A nanobody against PTS sugar transporter subunit IIA

A histidine on a β-strand marked the site on this target, the IIA subunit of a PTS sugar transporter. Around it lay hydrophobic side chains and two arginines.

Target sequence: MDLASIIDRERCCVLNEKSKTEIIIELANSLEDFSGPQLNGGPIDIEELKKELFYREQLMSTGLGLGLAVPHVRFSGVKSPIVIAGIQPAGISDYESLDGNPVNIVIMIIVGENQHKQHIRLLSMIASRLKDNDLKQALLSAKNGDEIYSLLAGGGQLND

Starting nanobody: QVQLQESGGGLVQAGGSLRLSCAASGRIYDDYALGWFRQAPGTEREFVAAIVWSDGSTYYADSVKGRFTISIDKAKNTVYLQMNSLKPEDTAVYYCAAGNYVLGLFDWRYWGQGTQVTVSS

Predicted starting complex, target first:
């Protein structure tokens, strides 16, 4: 599994200034017309997806620190991973994070209920990739979703 | 396959102390965290404290900082919550939880049955 095989160009965007709640809603709503092979039996129930996402956030924020948040769920409407990337250069100040800094990079992850191993691997891969400060700075400077996709999908560019 | 069993709950007067234990059966991997959550009637379950299994790093909700201490005994596969200076608003069912800790992210997967803590005024 690599990030390039999971992320789609259409699932990358530059976000406007909004609250944590509004951003999570916006990213989830981007799947309203989704028809990819990741679906499990039919269209995604967006209202149920939002409920599950917000339940997860309520337990403990997914703000990891260093500008990164990873809202994530195991969801029965999906049988393989869906990743959505949103970049907010100005920062999302009400997204609680471990180091108290504003969140700039939001990577939403949706996996199937029986995909625990894949879920953990994906979380680890994304968190590890975004420890790279050069990548984070490049993402914050991206002008559109195409640039975000190219940066994230280029995961084979590991330096020393 | 981790099973969690809490113990040590009870009735205590405000200002008192109580120590909760959570015994884990099954293997706790180095990339796991253990934690405590609580839920009062009519409220959502809320985070209390967490500890990373591998290095012992701890995290606390603001409402309990300085009063509660989380700790582990790896030999006994057990996590503890020492609760001091208890207040009536600490009254809740306390749940032990466990799951993967991935570079700052907690994925709480396993839950205990809960133990009641009641703090009388």

Every structure and binding outcome here came from computation, not experiment. Numbering runs sequentially along each chain rather than by an antibody scheme. Edited residues always belong to the binder, and the residues they touch to the target.

The binder's CDR3 loop covered that histidine, H72, and the nearby helix running from H116 to A127, while its framework met target Q58, L59 and M60. Each round modified the incumbent, the best design so far.

Round 1. The edits were L105W+D107H, both in CDR3. L105 had nestled among target T62, L64, V70, H72 and L123, while D107 had formed a salt bridge with R74 and touched I120. Put simply, the pair made the binder stick far less tightly in the prediction. No reliable pose emerged. Tryptophan may have overfilled the pocket, or the lost negative charge may have mattered.

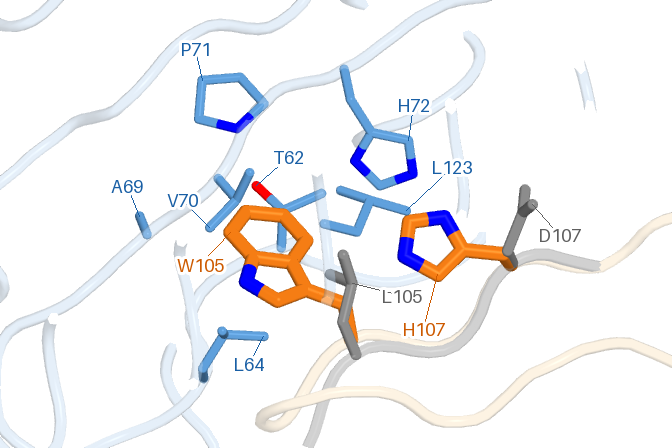
L105W+D107H overlaid on the incumbent's pose near target V70, H72 and L123, with old side chains gray, new ones orange and target residues blue. Throughout, dashed lines are the polar contacts of just the one model drawn; the text goes by what most predictions agree on, which may be fewer bonds.

Round 2. L103P+L105Y+F106P+R109Q changed the pocket leucine and three CDR3 neighbors. L103 had touched target A127 and S128, F106 had touched M60 and hydrogen-bonded to R56 through its backbone, and R109 had rested on H116. With these in place, the binder was predicted to badly underperform the incumbent. Its placement was uncertain. Two prolines, which restrict the backbone and lack an amide hydrogen, could have distorted the loop.

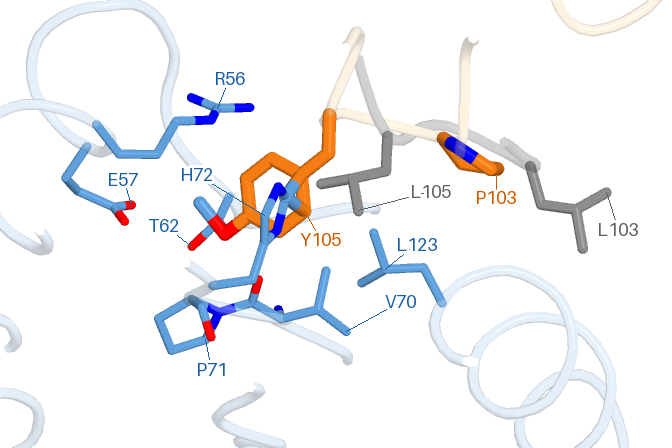
L105Y and L103P with target R56, T62, V70 and H72.

Round 3. G104F+L105I+D107N+R109L altered the pocket leucine, both charged contacts, and a CDR3 glycine that had only grazed target L64 and L98. One would expect this variant to bind far more weakly than the incumbent. The model could not place it convincingly. Crowding at 104 and loss of the acid at 107 were both plausible causes.

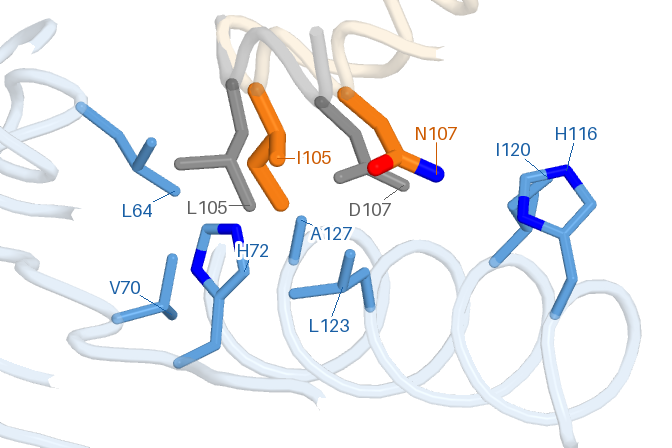
L105I and D107N with target L64, V70, H72 and I120.

Round 4. L103P+R109A replaced the side chains lying against target A127, S128 and H116. In silico, affinity declined steeply relative to the incumbent. No trustworthy complex formed. Proline may have bent the loop unfavorably, although shortening residue 109 could also have cost support.

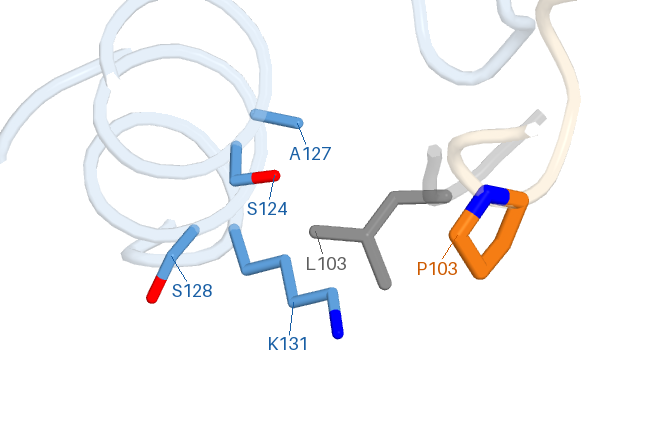
L103P with target S124, A127, S128 and K131.

Round 5. L103E+D107E exchanged the leucine on target A127 and S128 and lengthened the acid paired with R74. The model indicated improved binding. E103 kept the A127 contact and formed a salt bridge with K131. E107 paired with R56 instead of R74, hydrogen-bonded to H72 and touched I120 and L123, while binder V102 also reached I120. Both acids had found positive partners, which probably helped. This variant became the incumbent.

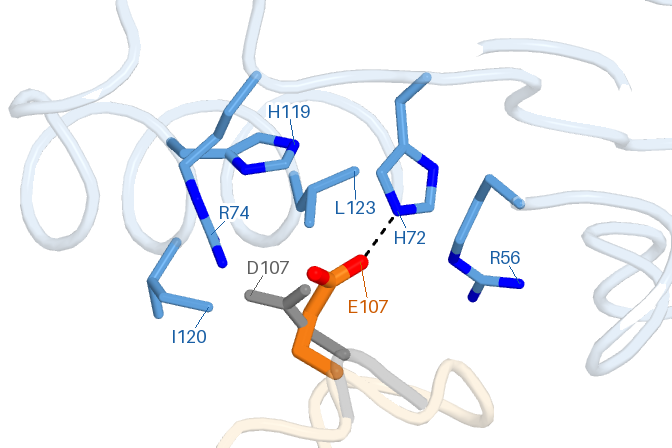
D107E with target R56, H72, R74 and I120.

Round 6. Y59W+G104F+L105F+E107V changed CDR2's Y59, which had touched target L98, along with the glycine, the pocket leucine and the acid held by R56 and H72. The computed verdict was a large loss. No dependable pose was found. Valine could make neither of the acid's polar bonds, and the larger rings may have crowded the site.

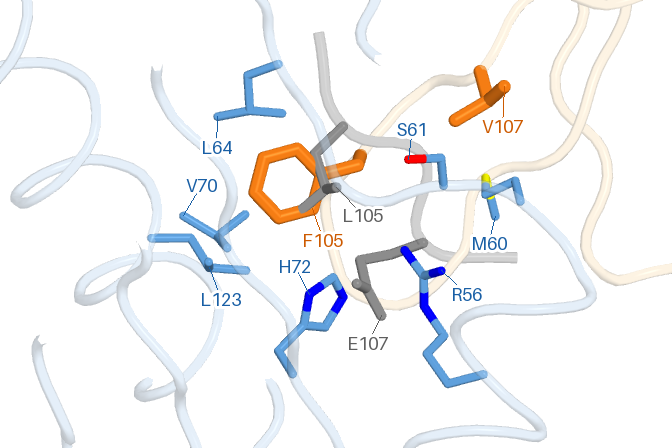
L105F and E107V with target R56, L64, V70 and H72.

Round 7. Y59R+E103Y+F106R+R109I replaced residues touching target L98, K131, M60 and H116, respectively; R109 had also sat near the like-charged R74. These edits were predicted to loosen the binder's grip greatly. The binding geometry was unresolved. Arginine at 106 would have brought positive charge near R56 while removing a hydrophobic partner for M60, one possible explanation.

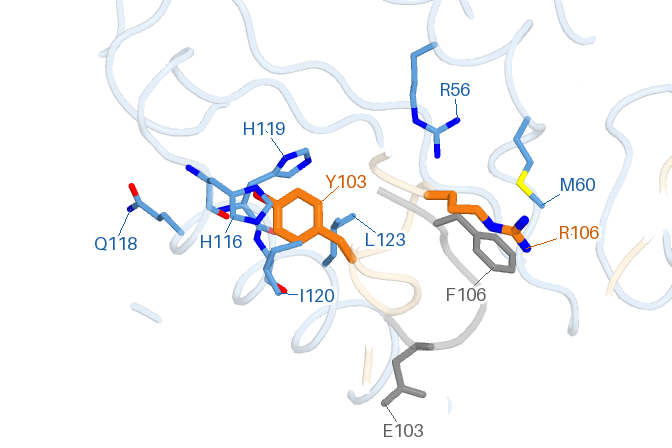
E103Y and F106R overlaid on the incumbent's pose, with target R56, M60 and I120.

Round 8. The edits were V102G+G104I+E107D+R109Y. V102 had leaned on target I120, L123 and S124, G104 had skimmed L64 and L98, E107 had bonded to R56 and H72, and R109 to H116. So altered, the binder fell far short of the incumbent in the model. Without a credible pose, the cause stayed open, but moving the glycine from 104 to 102 could have reshaped the loop.

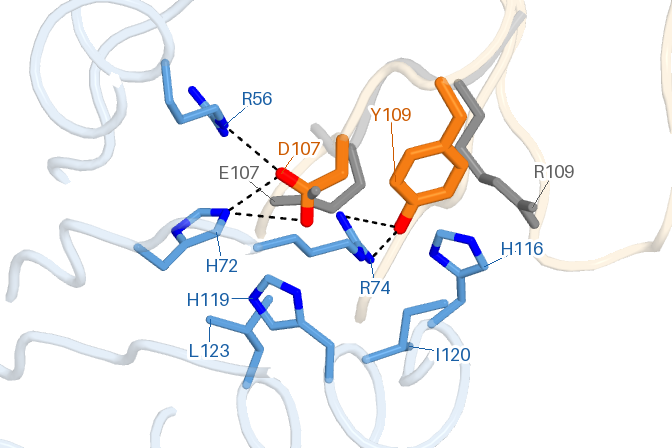
E107D and R109Y with target R56, H72, R74 and H116.

Round 9. N100D+V102H+E107D+R109Y repeated two of those edits, treated V102 differently and changed CDR3's N100, which had hydrogen-bonded to target H116 and touched I120. One would expect this variant to bind more tightly than the incumbent. D100 kept the H116 bond, H102 touched only I120, and D107 still held R56 and H72, though binder E103 left A127. Y109 lay against R74 and hydrogen-bonded to it, plausibly relieving charge repulsion. All four edits were carried forward. The comparison suggested that round 8 had suffered from V102G, G104I or both.

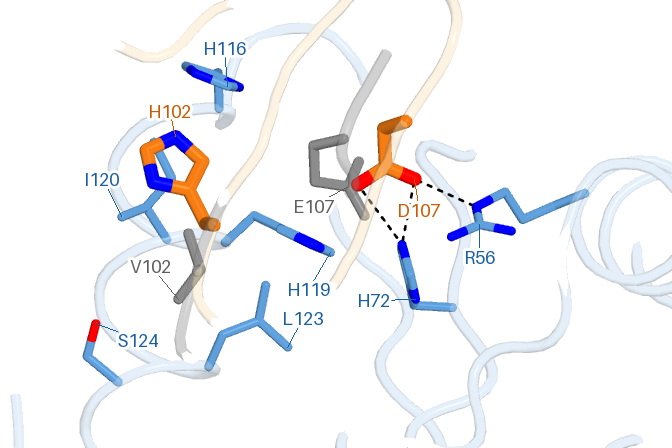
E107D and V102H with target R56, H72 and I120.

Round 10. D31G+L105R+D107Y+Y109F changed a CDR1 residue with no lasting contact, the pocket leucine, the acid on target R56 and H72, and the tyrosine on R74. Computed affinity dropped far below the incumbent's. No pose could be trusted. The edits would have put a charge in a largely hydrophobic pocket and removed two polar anchors, any of which could have hurt.

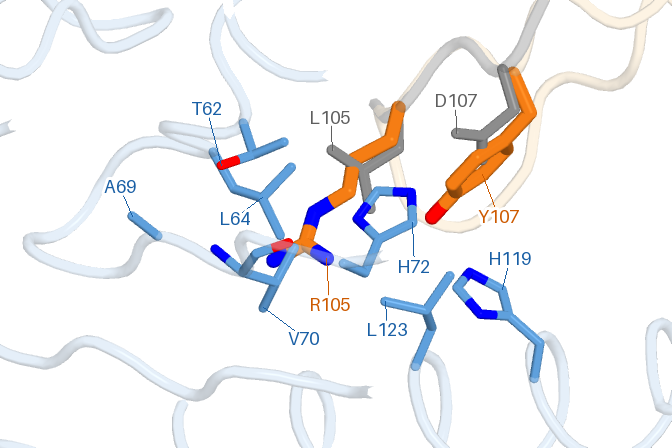
L105R and D107Y overlaid on the incumbent's pose, with target L64, V70, H72 and L123.

Round 11. D100E+G104I+Y109R lengthened the acid bonded to target H116, filled out the glycine beside L64 and L98, and replaced R74's tyrosine partner. The model reported severely impaired binding. It settled on no clear complex. Arginine at 109 had been tolerated earlier, so suspicion fell more on the other edits, especially G104I, since the loop may have needed glycine's backbone freedom.

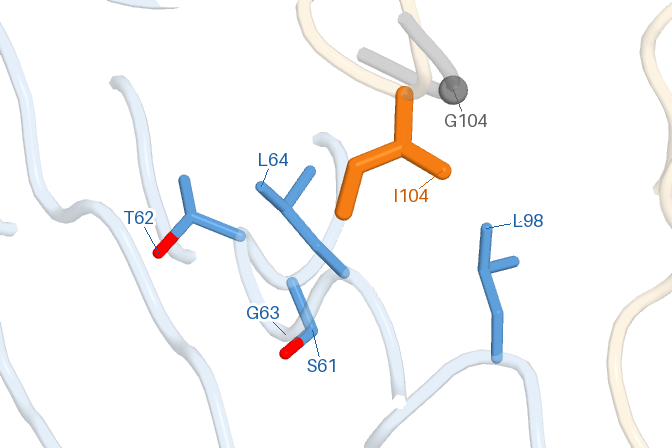
G104I with target T62, G63, L64 and L98.

Round 12. I28L+Y29E+Y32N changed three CDR1 residues, none in sustained contact with the target. The predicted verdict was a gain. The new residues also stayed clear of the target, but binder E103 now touched L123 and hydrogen-bonded to S124, while L105 lost H72. Direct contacts did not explain the result; an indirect shift in CDR3 was possible. This variant became the incumbent.

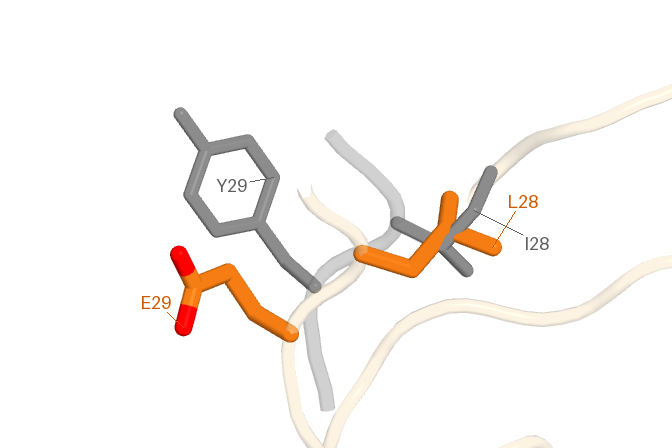
I28L and Y29E, with no target residue near enough to draw.

Round 13. G104L+L105I+D107Y replaced the glycine, the leucine among target T62, L64, V70 and L123, and the acid bonded to R56 and H72. In the prediction, this binder stuck far less tightly. L104 added no new contact, I105 lost T62, and Y107 rested on H72 and H119 without either polar bond. Binder R45 and E103 also lost hydrogen bonds to Q58 and S124. Hydrophobic bulk apparently could not replace those interactions.

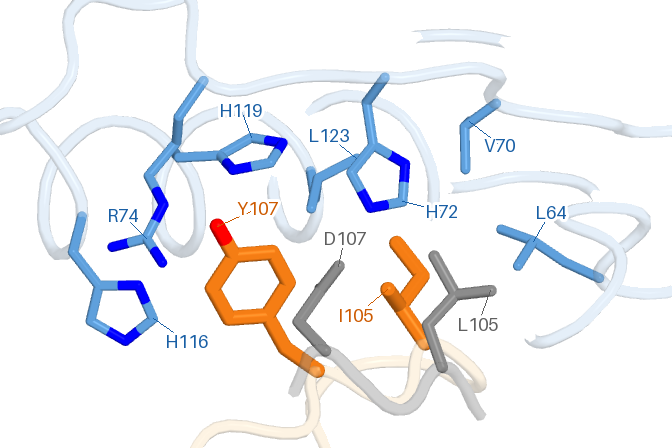
L105I and D107Y with target L64, V70, H72 and H119.

Round 14. D100N+H102F+L105I changed the residues on target H116, on I120 and in the pocket. With these edits, the binder was predicted to underperform the incumbent. F102 added contact with S124, but N100 left H116, I105 kept only L64 and V70, and binder E103 lost several helix contacts. Isoleucine, branching nearer the backbone, seemed to fill the pocket less well, though its effect was not isolated.

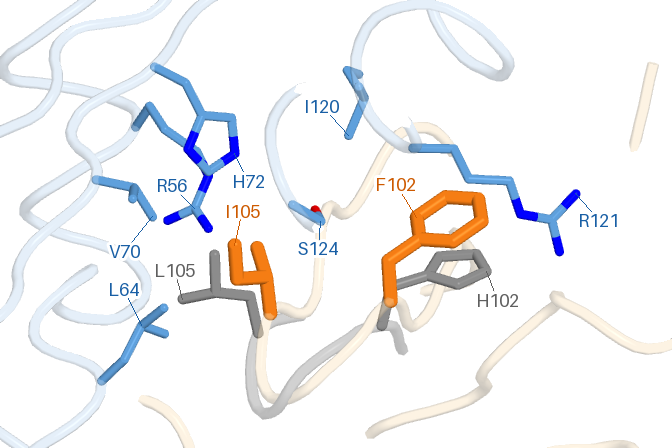
L105I and H102F with target L64, V70, I120 and S124.

Round 15. E103T+F106D+Y109Q replaced the glutamate along target L123, S124 and A127, the phenylalanine on M60, and the tyrosine now spanning R74 and H116. One would expect far weaker binding than the incumbent's. No convincing pose remained. Losing two aromatic rings and putting a charge beside M60 were plausible reasons.

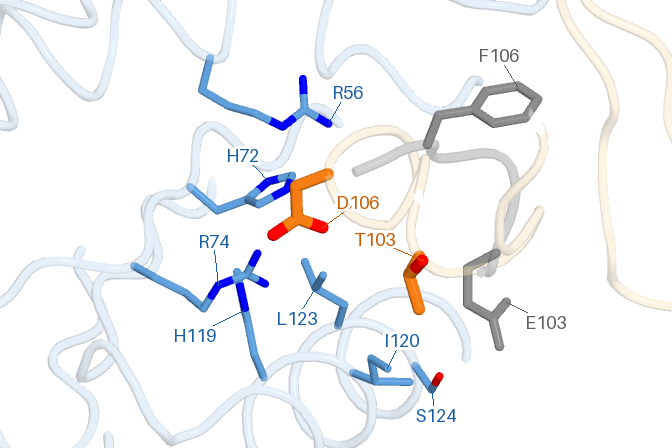
E103T and F106D with target R56, H72, R74 and S124.

The best design came from round 12 and differed from the start by I28L+Y29E+Y32N+N100D+V102H+L103E+R109Y. Its predicted binding was far better than the starting nanobody's, with moderate confidence in the interface.

Final sequence: QVQLQESGGGLVQAGGSLRLSCAASGRLEDDNALGWFRQAPGTEREFVAAIVWSDGSTYYADSVKGRFTISIDKAKNTVYLQMNSLKPEDTAVYYCAAGDYHEGLFDWYYWGQGTQVTVSS

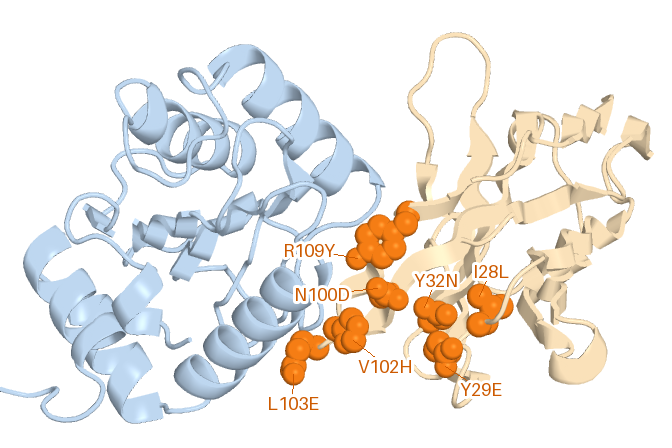
The final complex, with target pale blue, binder pale orange and side chains differing from the start as orange spheres.

The predictions favored leucine at binder position 105, filling the pocket of target T62, L64, V70 and L123, with glycine before it and an acid at 107 engaging R56 and H72. Either aspartate or glutamate served there. Binder F106, W108 and F47 supplied aromatic cover for target M60, as F37 and W111 did for L59. Along the target helix, the favored set was binder D100 on H116, H102 on I120, E103 on S124, and Y109 between H116 and R74.

The predictions disfavored every variant that enlarged G104, replaced L105 or F106, removed the acid at 107, or put proline in CDR3. Because edits always came in groups, these preferences rested on recurring patterns rather than tests of single residues.